The target was a GyrI-like domain-containing protein from Agrococcus sediminis, possibly a single domain of it. Its site combined a helical face, neighboring strands and two loop stretches, and the binder was a 114-residue nanobody, numbered sequentially rather than by an antibody scheme. Nothing was measured experimentally; all structures and binding effects were computational predictions.

Target sequence: MTATTSTSTTGTTPRPTRSSTSCPPERAPRDPALAVAPLRCDAGRMDESTDPRLVTLQPTTIAAIRETVPMARITEFFDRAYRTVVRVMASQDIHPTGAPVGVYWSAPTDTIEMSAGFPADAAVAAEEGVAAERLPAGRAVQLTHAGAYGTMRASYDRFAAWAEEQGLPLGPVMWETYLTEPRPDVDPASMRTLITWPLQEPAGS

Starting nanobody: QVQLVESGGGLVQAEGSLRLSCLVSGDTLGAYAYGWYRQAPGKQREFVARIVSLDITDYADSVRGRFTISKDNSKKTLYLQMGSLQPEDTAVYYCRLGSGSSYWGQGTQVTVSS

A model of the two together, with the target as the first chain:
Amino acid sequence: MTATTSTSTTGTTPRPTRSSTSCPPERAPRDPALAVAPLRCDAGRMDESTDPRLVTLQPTTIAAIRETVPMARITEFFDRAYRTVVRVMASQDIHPTGAPVGVYWSAPTDTIEMSAGFPADAAVAAEEGVAAERLPAGRAVQLTHAGAYGTMRASYDRFAAWAEEQGLPLGPVMWETYLTEPRPDVDPASMRTLITWPLQEPAGS
Amino acid sequence: QVQLVESGGGLVQAEGSLRLSCLVSGDTLGAYAYGWYRQAPGKQREFVARIVSLDITDYADSVRGRFTISKDNSKKTLYLQMGSLQPEDTAVYYCRLGSGSSYWGQGTQVTVSS
Repeated sequence: MTATTSTSTTGTTPRPTRSSTSCPPERAPRDPALAVAPLRCDAGRMDESTDPRLVTLQPTTIAAIRETVPMARITEFFDRAYRTVVRVMASQDIHPTGAPVGVYWSAPTDTIEMSAGFPADAAVAAEEGVAAERLPAGRAVQLTHAGAYGTMRASYDRFAAWAEEQGLPLGPVMWETYLTEPRPDVDPASMRTLITWPLQEPAGS
Repeated sequence: QVQLVESGGGLVQAEGSLRLSCLVSGDTLGAYAYGWYRQAPGKQREFVARIVSLDITDYADSVRGRFTISKDNSKKTLYLQMGSLQPEDTAVYYCRLGSGSSYWGQGTQVTVSS
């Protein structure tokens, strides 16, 4: 789900990039299965993802639902969780202050511990599974991914390679901020996701 | 930079209807909420309606069932359809965009006569 309010569909489901009318005409693929779907064309489009950068994060409180979710059900979780979070925030007169986030608290296995929620102007009282959560503050690496969710692997690879090259140990928690929302009428290449990855805290600090 | 321009306000009789428009121009990357607020003379600005991601809408209790917020992404326009208007709805109506910062329009006057 993107960071912006819009009249679009579920925003957190990854979609492979397919051709659109904003691209050069796509040649028919040789695989008949690929020829059935409209092709999204990224030919001639440069990856406009940002380079990774070191930043200092301010303390942030979010209103979110946190669950251990099977990998196959992540989209269902996001759809349910964001709607519930917004309803609970409204009932407590608490307002979003930024784009929706997906927080990953652990490395995935067949499940992943994650939160879906919004930065909030006050700490929500616990209700319907919605609670206030604090995101790590301090030094972090950020990168804005340009493109469909299905193309984010390349940005994560660049992220990891850059952090290793800089000698920056990434911590166990990271989150995505969904700056755009996928919709049928949106060019997937115009989608933007901010990846935020706090550094590992020094031992004994 | 983002600019918001409201229009469609005016004088209307009680029980009447108006549709407000808010044209949004500029780069809206990161926008997370579109809303309407209003301010009556001598009162604080108050929330009226908003659209958050996934077309999740929320309304102040005083307008629920009478007002409808909607957005047309192709026209970059936010709407507030106001029905069953009462004199207590008289106010300057402002649209808002949240996208890292809050952006506000200059407002449009709605006056409901009895």

In the starting model, CDR1 residues Leu29, Gly30 and Tyr32 lay against the target's loops, while CDR2 residues Val52, Leu54 and Ile56 met its helix at Tyr82, Arg83 and Val86. Each mutant was built on the working design, the best one so far, and compared with it.

The R50E mutant was predicted to bind about as avidly as the working design and was not kept. CDR2 position 50 hydrogen-bonded to target His95 with either charge. The pose shifted, bringing binder Asp58 near the like-charged target Asp93.

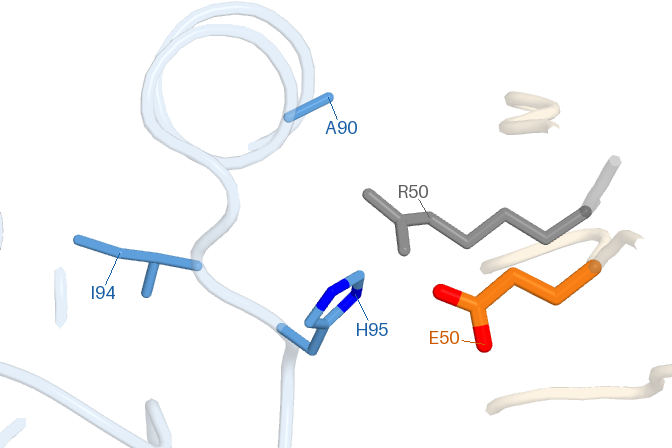
R50E beside target Ala90, Ile94 and His95, with the old side chain gray, the new one orange and target residues blue. Throughout, dashed lines are the polar contacts of just the one model drawn; only those that persist from model to model count as bonds in the text.

With Y32W/Y34R, the target was expected to be held far more weakly. Binder Tyr32 had packed along target Pro96 to Ala99 and hydrogen-bonded to the Thr97 backbone, whereas Tyr34 had no steady contact. The mutant could not be placed reliably, and either change could have been responsible.

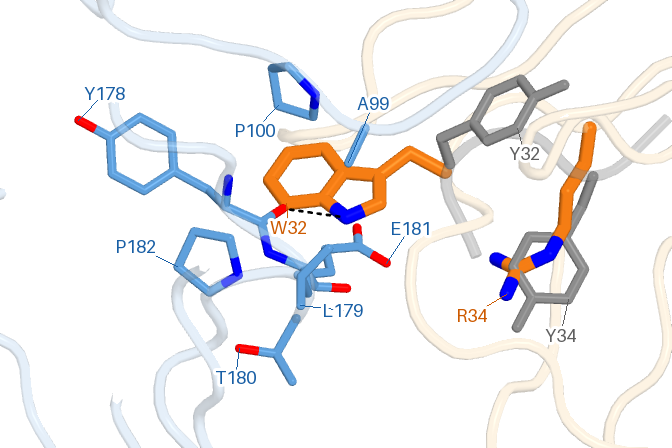
Y32W/Y34R with target Ala99, Pro100 and Tyr178 to Pro182.

For R50E/D58N, predicted binding was higher, and this became the working design. In a shifted pose, binder Glu50 only grazed target His95, while Asn58 packed on target Ala90, which the aspartate had hardly reached. Since R50E alone was neutral, D58N apparently made the difference, perhaps by removing a negative charge near target Asp93.

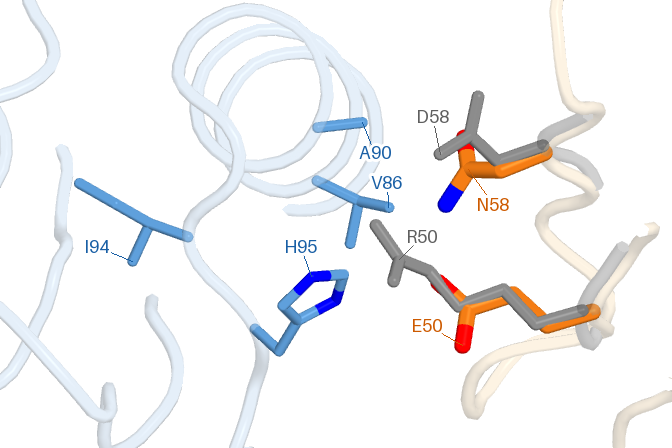
R50E/D58N with target Val86, Ala90, Ile94 and His95.

With S53A/S102D in place, the modelled target was engaged about as well as before, and the pair was not adopted. Binder Ala53 kept serine's contact with target Phe118 but not Pro100, and CDR3 position 102 made no steady contact either way. The serine hydroxyl seemed dispensable here.

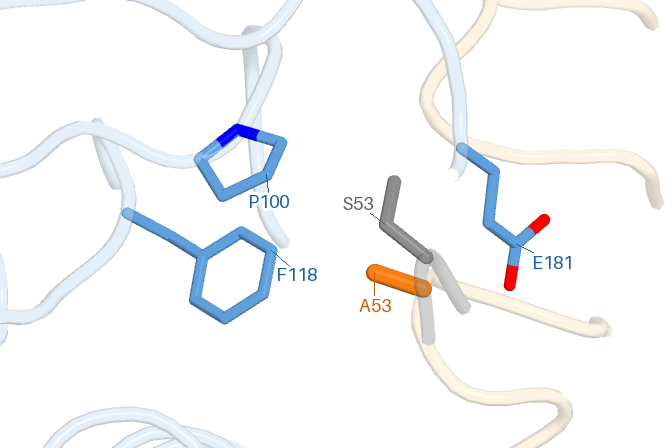
S53A with target Pro100, Phe118 and Glu181.

The computed outcome of V52I/D55K was strongly negative for binding. Binder Val52 had nestled against target Val86, Pro96 and Phe118, and Asp55 had formed a salt bridge with target Arg183 while lying near Glu181. No dependable pose emerged; added bulk, charge reversal or both may have hurt.

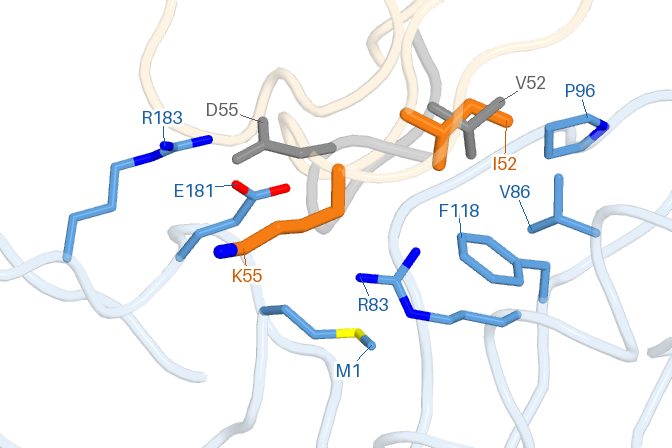
V52I/D55K laid onto the earlier design's pose, with target Arg83, Val86, Pro96, Phe118, Glu181 and Arg183.

The G30I/Y32H mutant was predicted to bind far less avidly, and its placement was uncertain. Binder Gly30 had made a backbone-to-backbone hydrogen bond with target Leu179. Isoleucine may have crowded that close approach, while histidine offered the target's Pro96 to Ala99 loop a smaller ring than tyrosine had.

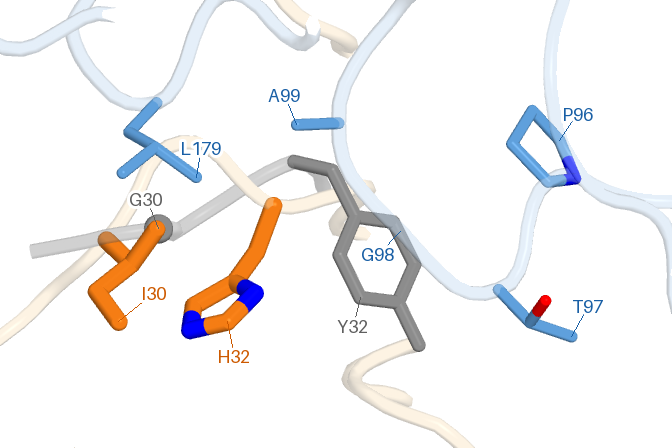
G30I/Y32H with target Pro96 to Ala99 and Leu179.

L29V/G30T was expected to loosen the hold on the target. Binder Leu29 had packed on target Leu179 and Arg192, but in the shifted pose Val29 only brushed Leu179 and Thr180, and Thr30 lost glycine's backbone hydrogen bond. Short, branched side chains seemed a poor fit, though their separate effects were unknown.

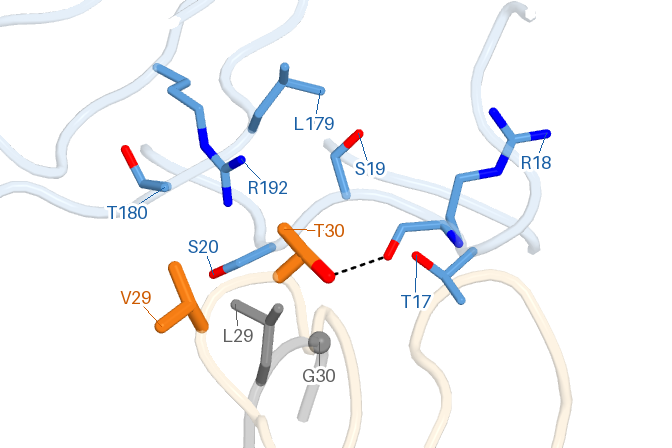
L29V/G30T with target Thr17 to Ser20, Leu179, Thr180 and Arg192.

For Y32K/S53V, predicted binding was much lower, with no credible pose. A flexible cation replaced the binder ring that had covered target Pro96 to Ala99, and a branched side chain replaced the serine against target Pro100 and Phe118. Either could have spoiled the packing.

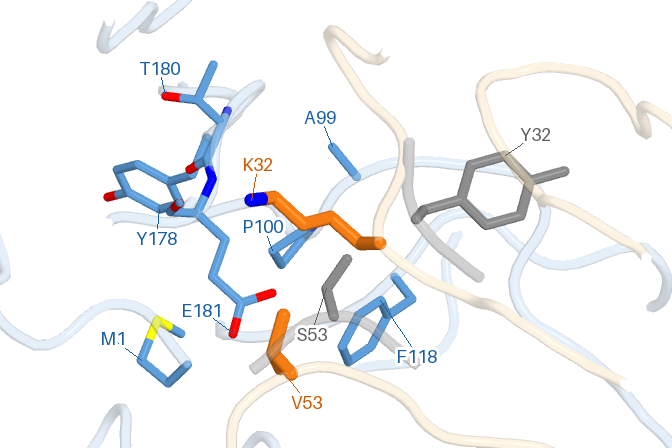
Y32K/S53V with target Ala99, Pro100, Phe118, Tyr178, Thr180 and Glu181.

With L54G/I56M in place, the modelled target was engaged far better, and the mutant became the working design. Binder Leu54 had packed on target Met1 and Tyr82, with a backbone hydrogen bond to Glu181; glycine only skimmed Glu181. Met56 kept isoleucine's contacts with target Arg83 and Val86 and added Tyr82.

Nearby, binder Asp55 moved its salt bridge from target Arg183 to Arg83, framework Lys71 paired with target Glu181, and framework Asn73 packed on target Arg183. Glycine may have let CDR2 settle while flexible methionine covered the helix, but neither mutation was tested alone.

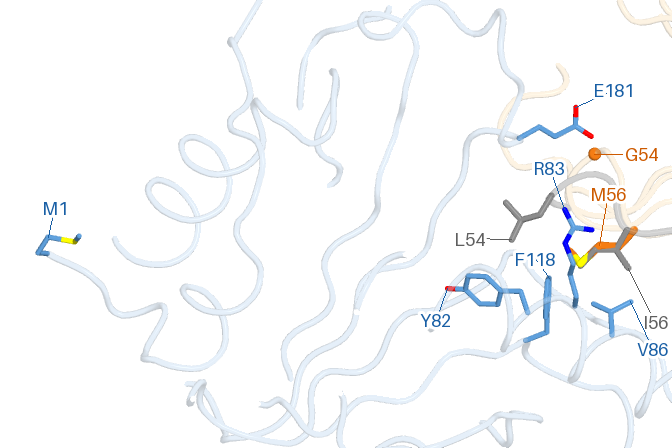
L54G/I56M with target Met1, Tyr82, Arg83, Val86, Phe118 and Glu181.

V52F was computed to be strongly unfavorable for binding. Phenylalanine still touched target Val86 and Pro96 but lost Phe118, and the salt bridge from binder Asp55 to target Arg83 disappeared. The ring was probably too large for this hydrophobic niche.

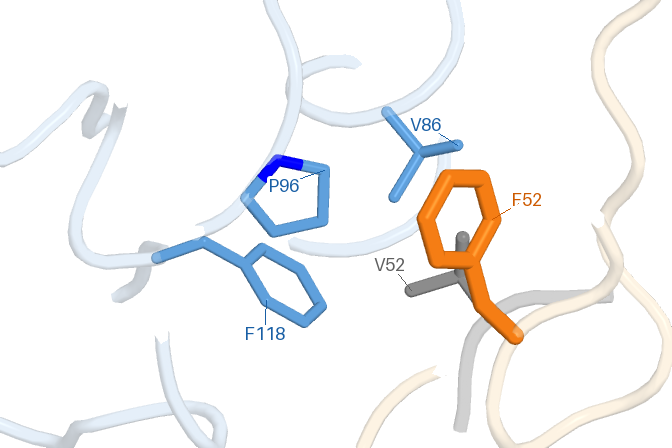
V52F with target Val86, Pro96 and Phe118.

The A31F/S53T mutant was predicted to bind far less avidly. Binder Ala31 had just reached target Leu179, and Ser53 by then rested on target Pro182. Both mutations added bulk close to the target, but without a trustworthy pose, crowding remained a guess.

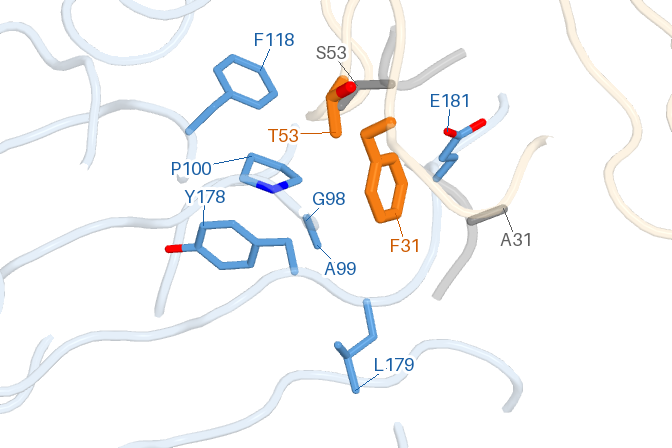
A31F/S53T with target Gly98 to Pro100, Phe118, Tyr178, Leu179 and Glu181.

With S53P, a much weaker hold on the target was expected. Proline packed on target Pro100 and Phe118 instead of Pro182. As the pose shifted, binder Val52 lost target Phe118, and Asp55 swung from target Arg83 back to Arg183. Proline's rigid ring may have distorted CDR2.

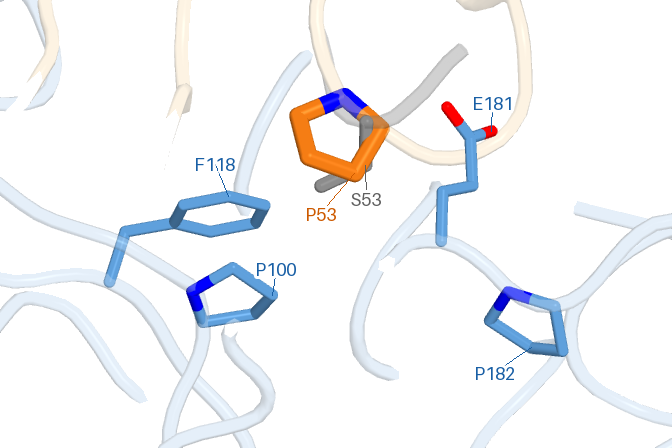
S53P with target Pro100, Phe118, Glu181 and Pro182.

For Y32L/G54D, predicted binding fell sharply, and the pose was unresolved. Leucine lacked the ring and hydroxyl with which binder Tyr32 had met the target's Thr97 loop. Aspartate added a negative charge where glycine had skirted target Glu181, so repulsion was also possible.

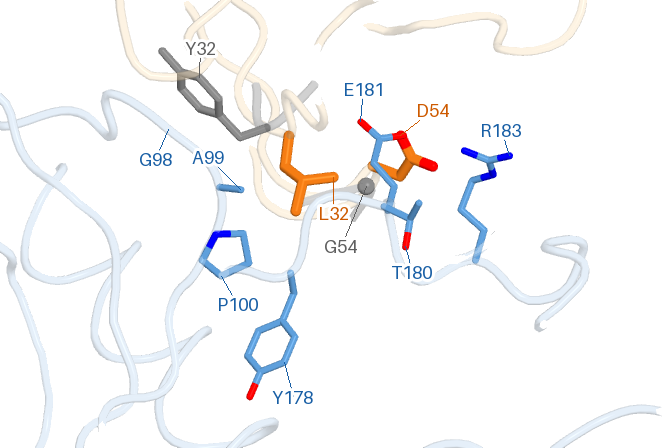
Y32L/G54D with target Gly98 to Pro100, Tyr178, Thr180, Glu181 and Arg183.

With D55Q in place, the modelled target was engaged less well. Binder Asp55's salt bridge to target Arg83 became a neutral hydrogen bond, usually a weaker link, although that need not have been the cause.

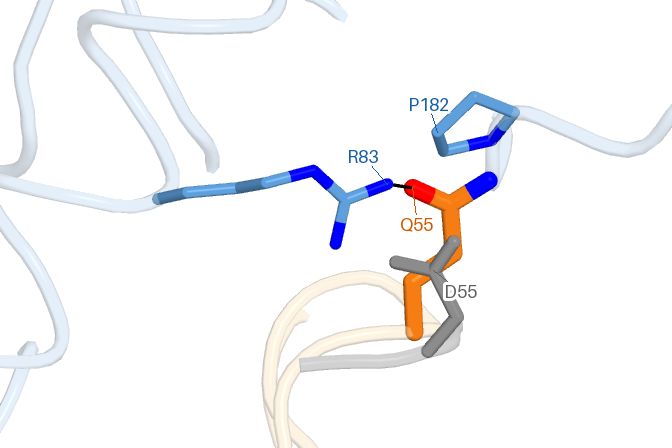
D55Q with target Arg83 and Pro182.

The computed effect of S53I on binding was strongly negative. Isoleucine retained serine's contact with target Pro182 and added Pro100 and Phe118, so touching more did not help. As alanine had been tolerated earlier, the likeliest explanation was limited room.

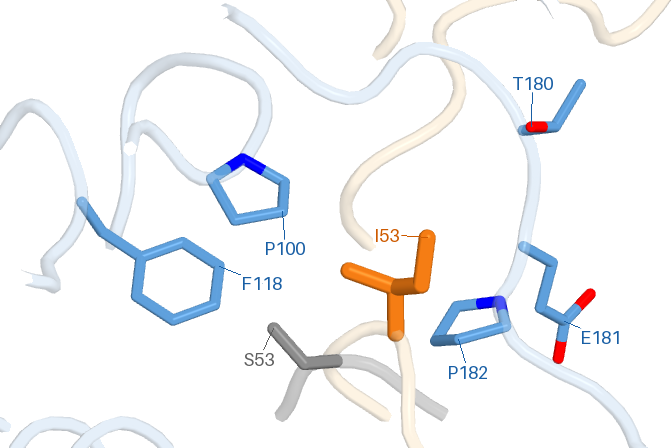
S53I with target Pro100, Phe118 and Thr180 to Pro182.

The Y32V/M56Q mutant was predicted to bind far less avidly and found no convincing pose. Valine removed the binder's ring from target Pro96 to Ala99, and glutamine put a polar amide where methionine had covered target Tyr82, Arg83 and Val86. Either loss might have sufficed.

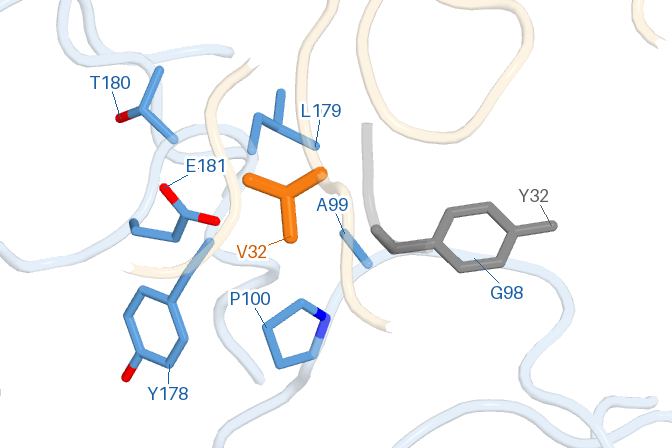
Y32V with target Gly98 to Pro100 and Tyr178 to Glu181.

With D55H, the target was expected to be held more tightly, and the mutation was kept. Histidine gave up the salt bridge to target Arg83 and made no steady contact. Instead, binder Gly30 gained a backbone hydrogen bond with target Ala99, and Tyr32 moved from target Pro96, Thr97 and Gly98 onto Pro100 and Phe118. The salt bridge was thus dispensable, and the gain may have come from CDR1 reseating. The contacts did not explain why histidine prompted this when glutamine had not.

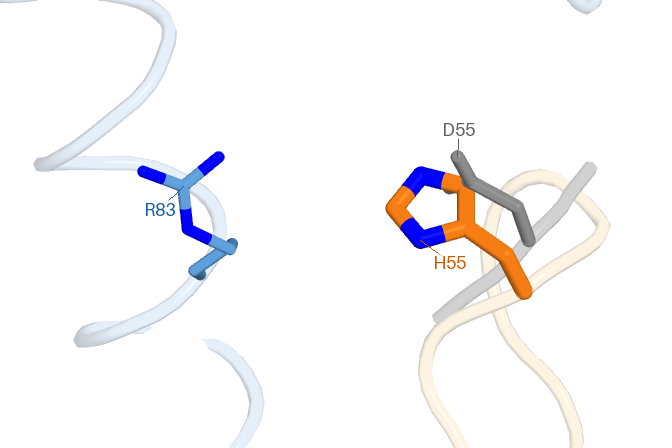
D55H with target Arg83.

The best design overall carried R50E/L54G/D55H/I56M/D58N and was predicted, with a confidently modelled interface, to bind far better than the start.

Final nanobody: QVQLVESGGGLVQAEGSLRLSCLVSGDTLGAYAYGWYRQAPGKQREFVAEIVSGHMTNYADSVRGRFTISKDNSKKTLYLQMGSLQPEDTAVYYCRLGSGSSYWGQGTQVTVSS

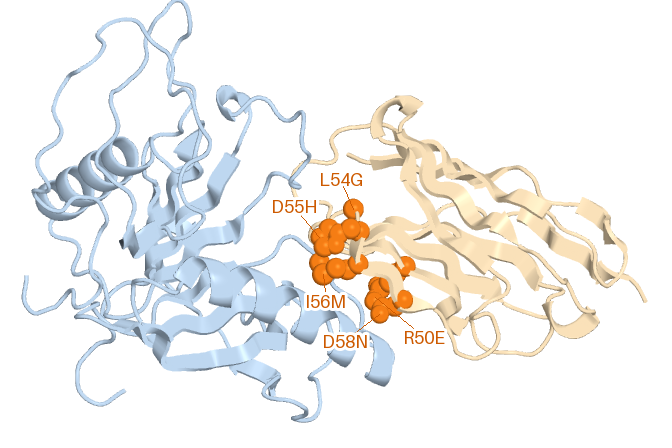
The final complex, with the target pale blue, the binder pale orange and side chains that differ from the start as orange spheres.

In CDR1, the predictions favored Leu29 against target Leu179 and Arg192, and Gly30 for backbone bonds to target Ala99 and Leu179. Binder Tyr32 ended up against target Ala99, Pro100, Phe118 and Thr180 to Pro182, hydrogen-bonding to the Tyr178 and Thr180 backbones. Every mutant replacing it fared far worse, though each carried a second mutation.

In CDR2, they favored compact, hydrophobic Val52 against target Val86, Pro96 and Phe118, a small residue at 53, and Gly54 together with Met56 beside the target helix. Histidine was preferred at 55 and neutral asparagine at 58, on target Ala90, while position 50 accepted either charge near target His95. Framework Lys71 paired with target Glu181, and CDR3 bonded to the target's Pro96 and Thr97 backbone, though these contacts went untested. The clearest things to avoid, according to the predictions, were phenylalanine at binder position 52, proline or a bulky branched residue at 53, and glutamine at 55.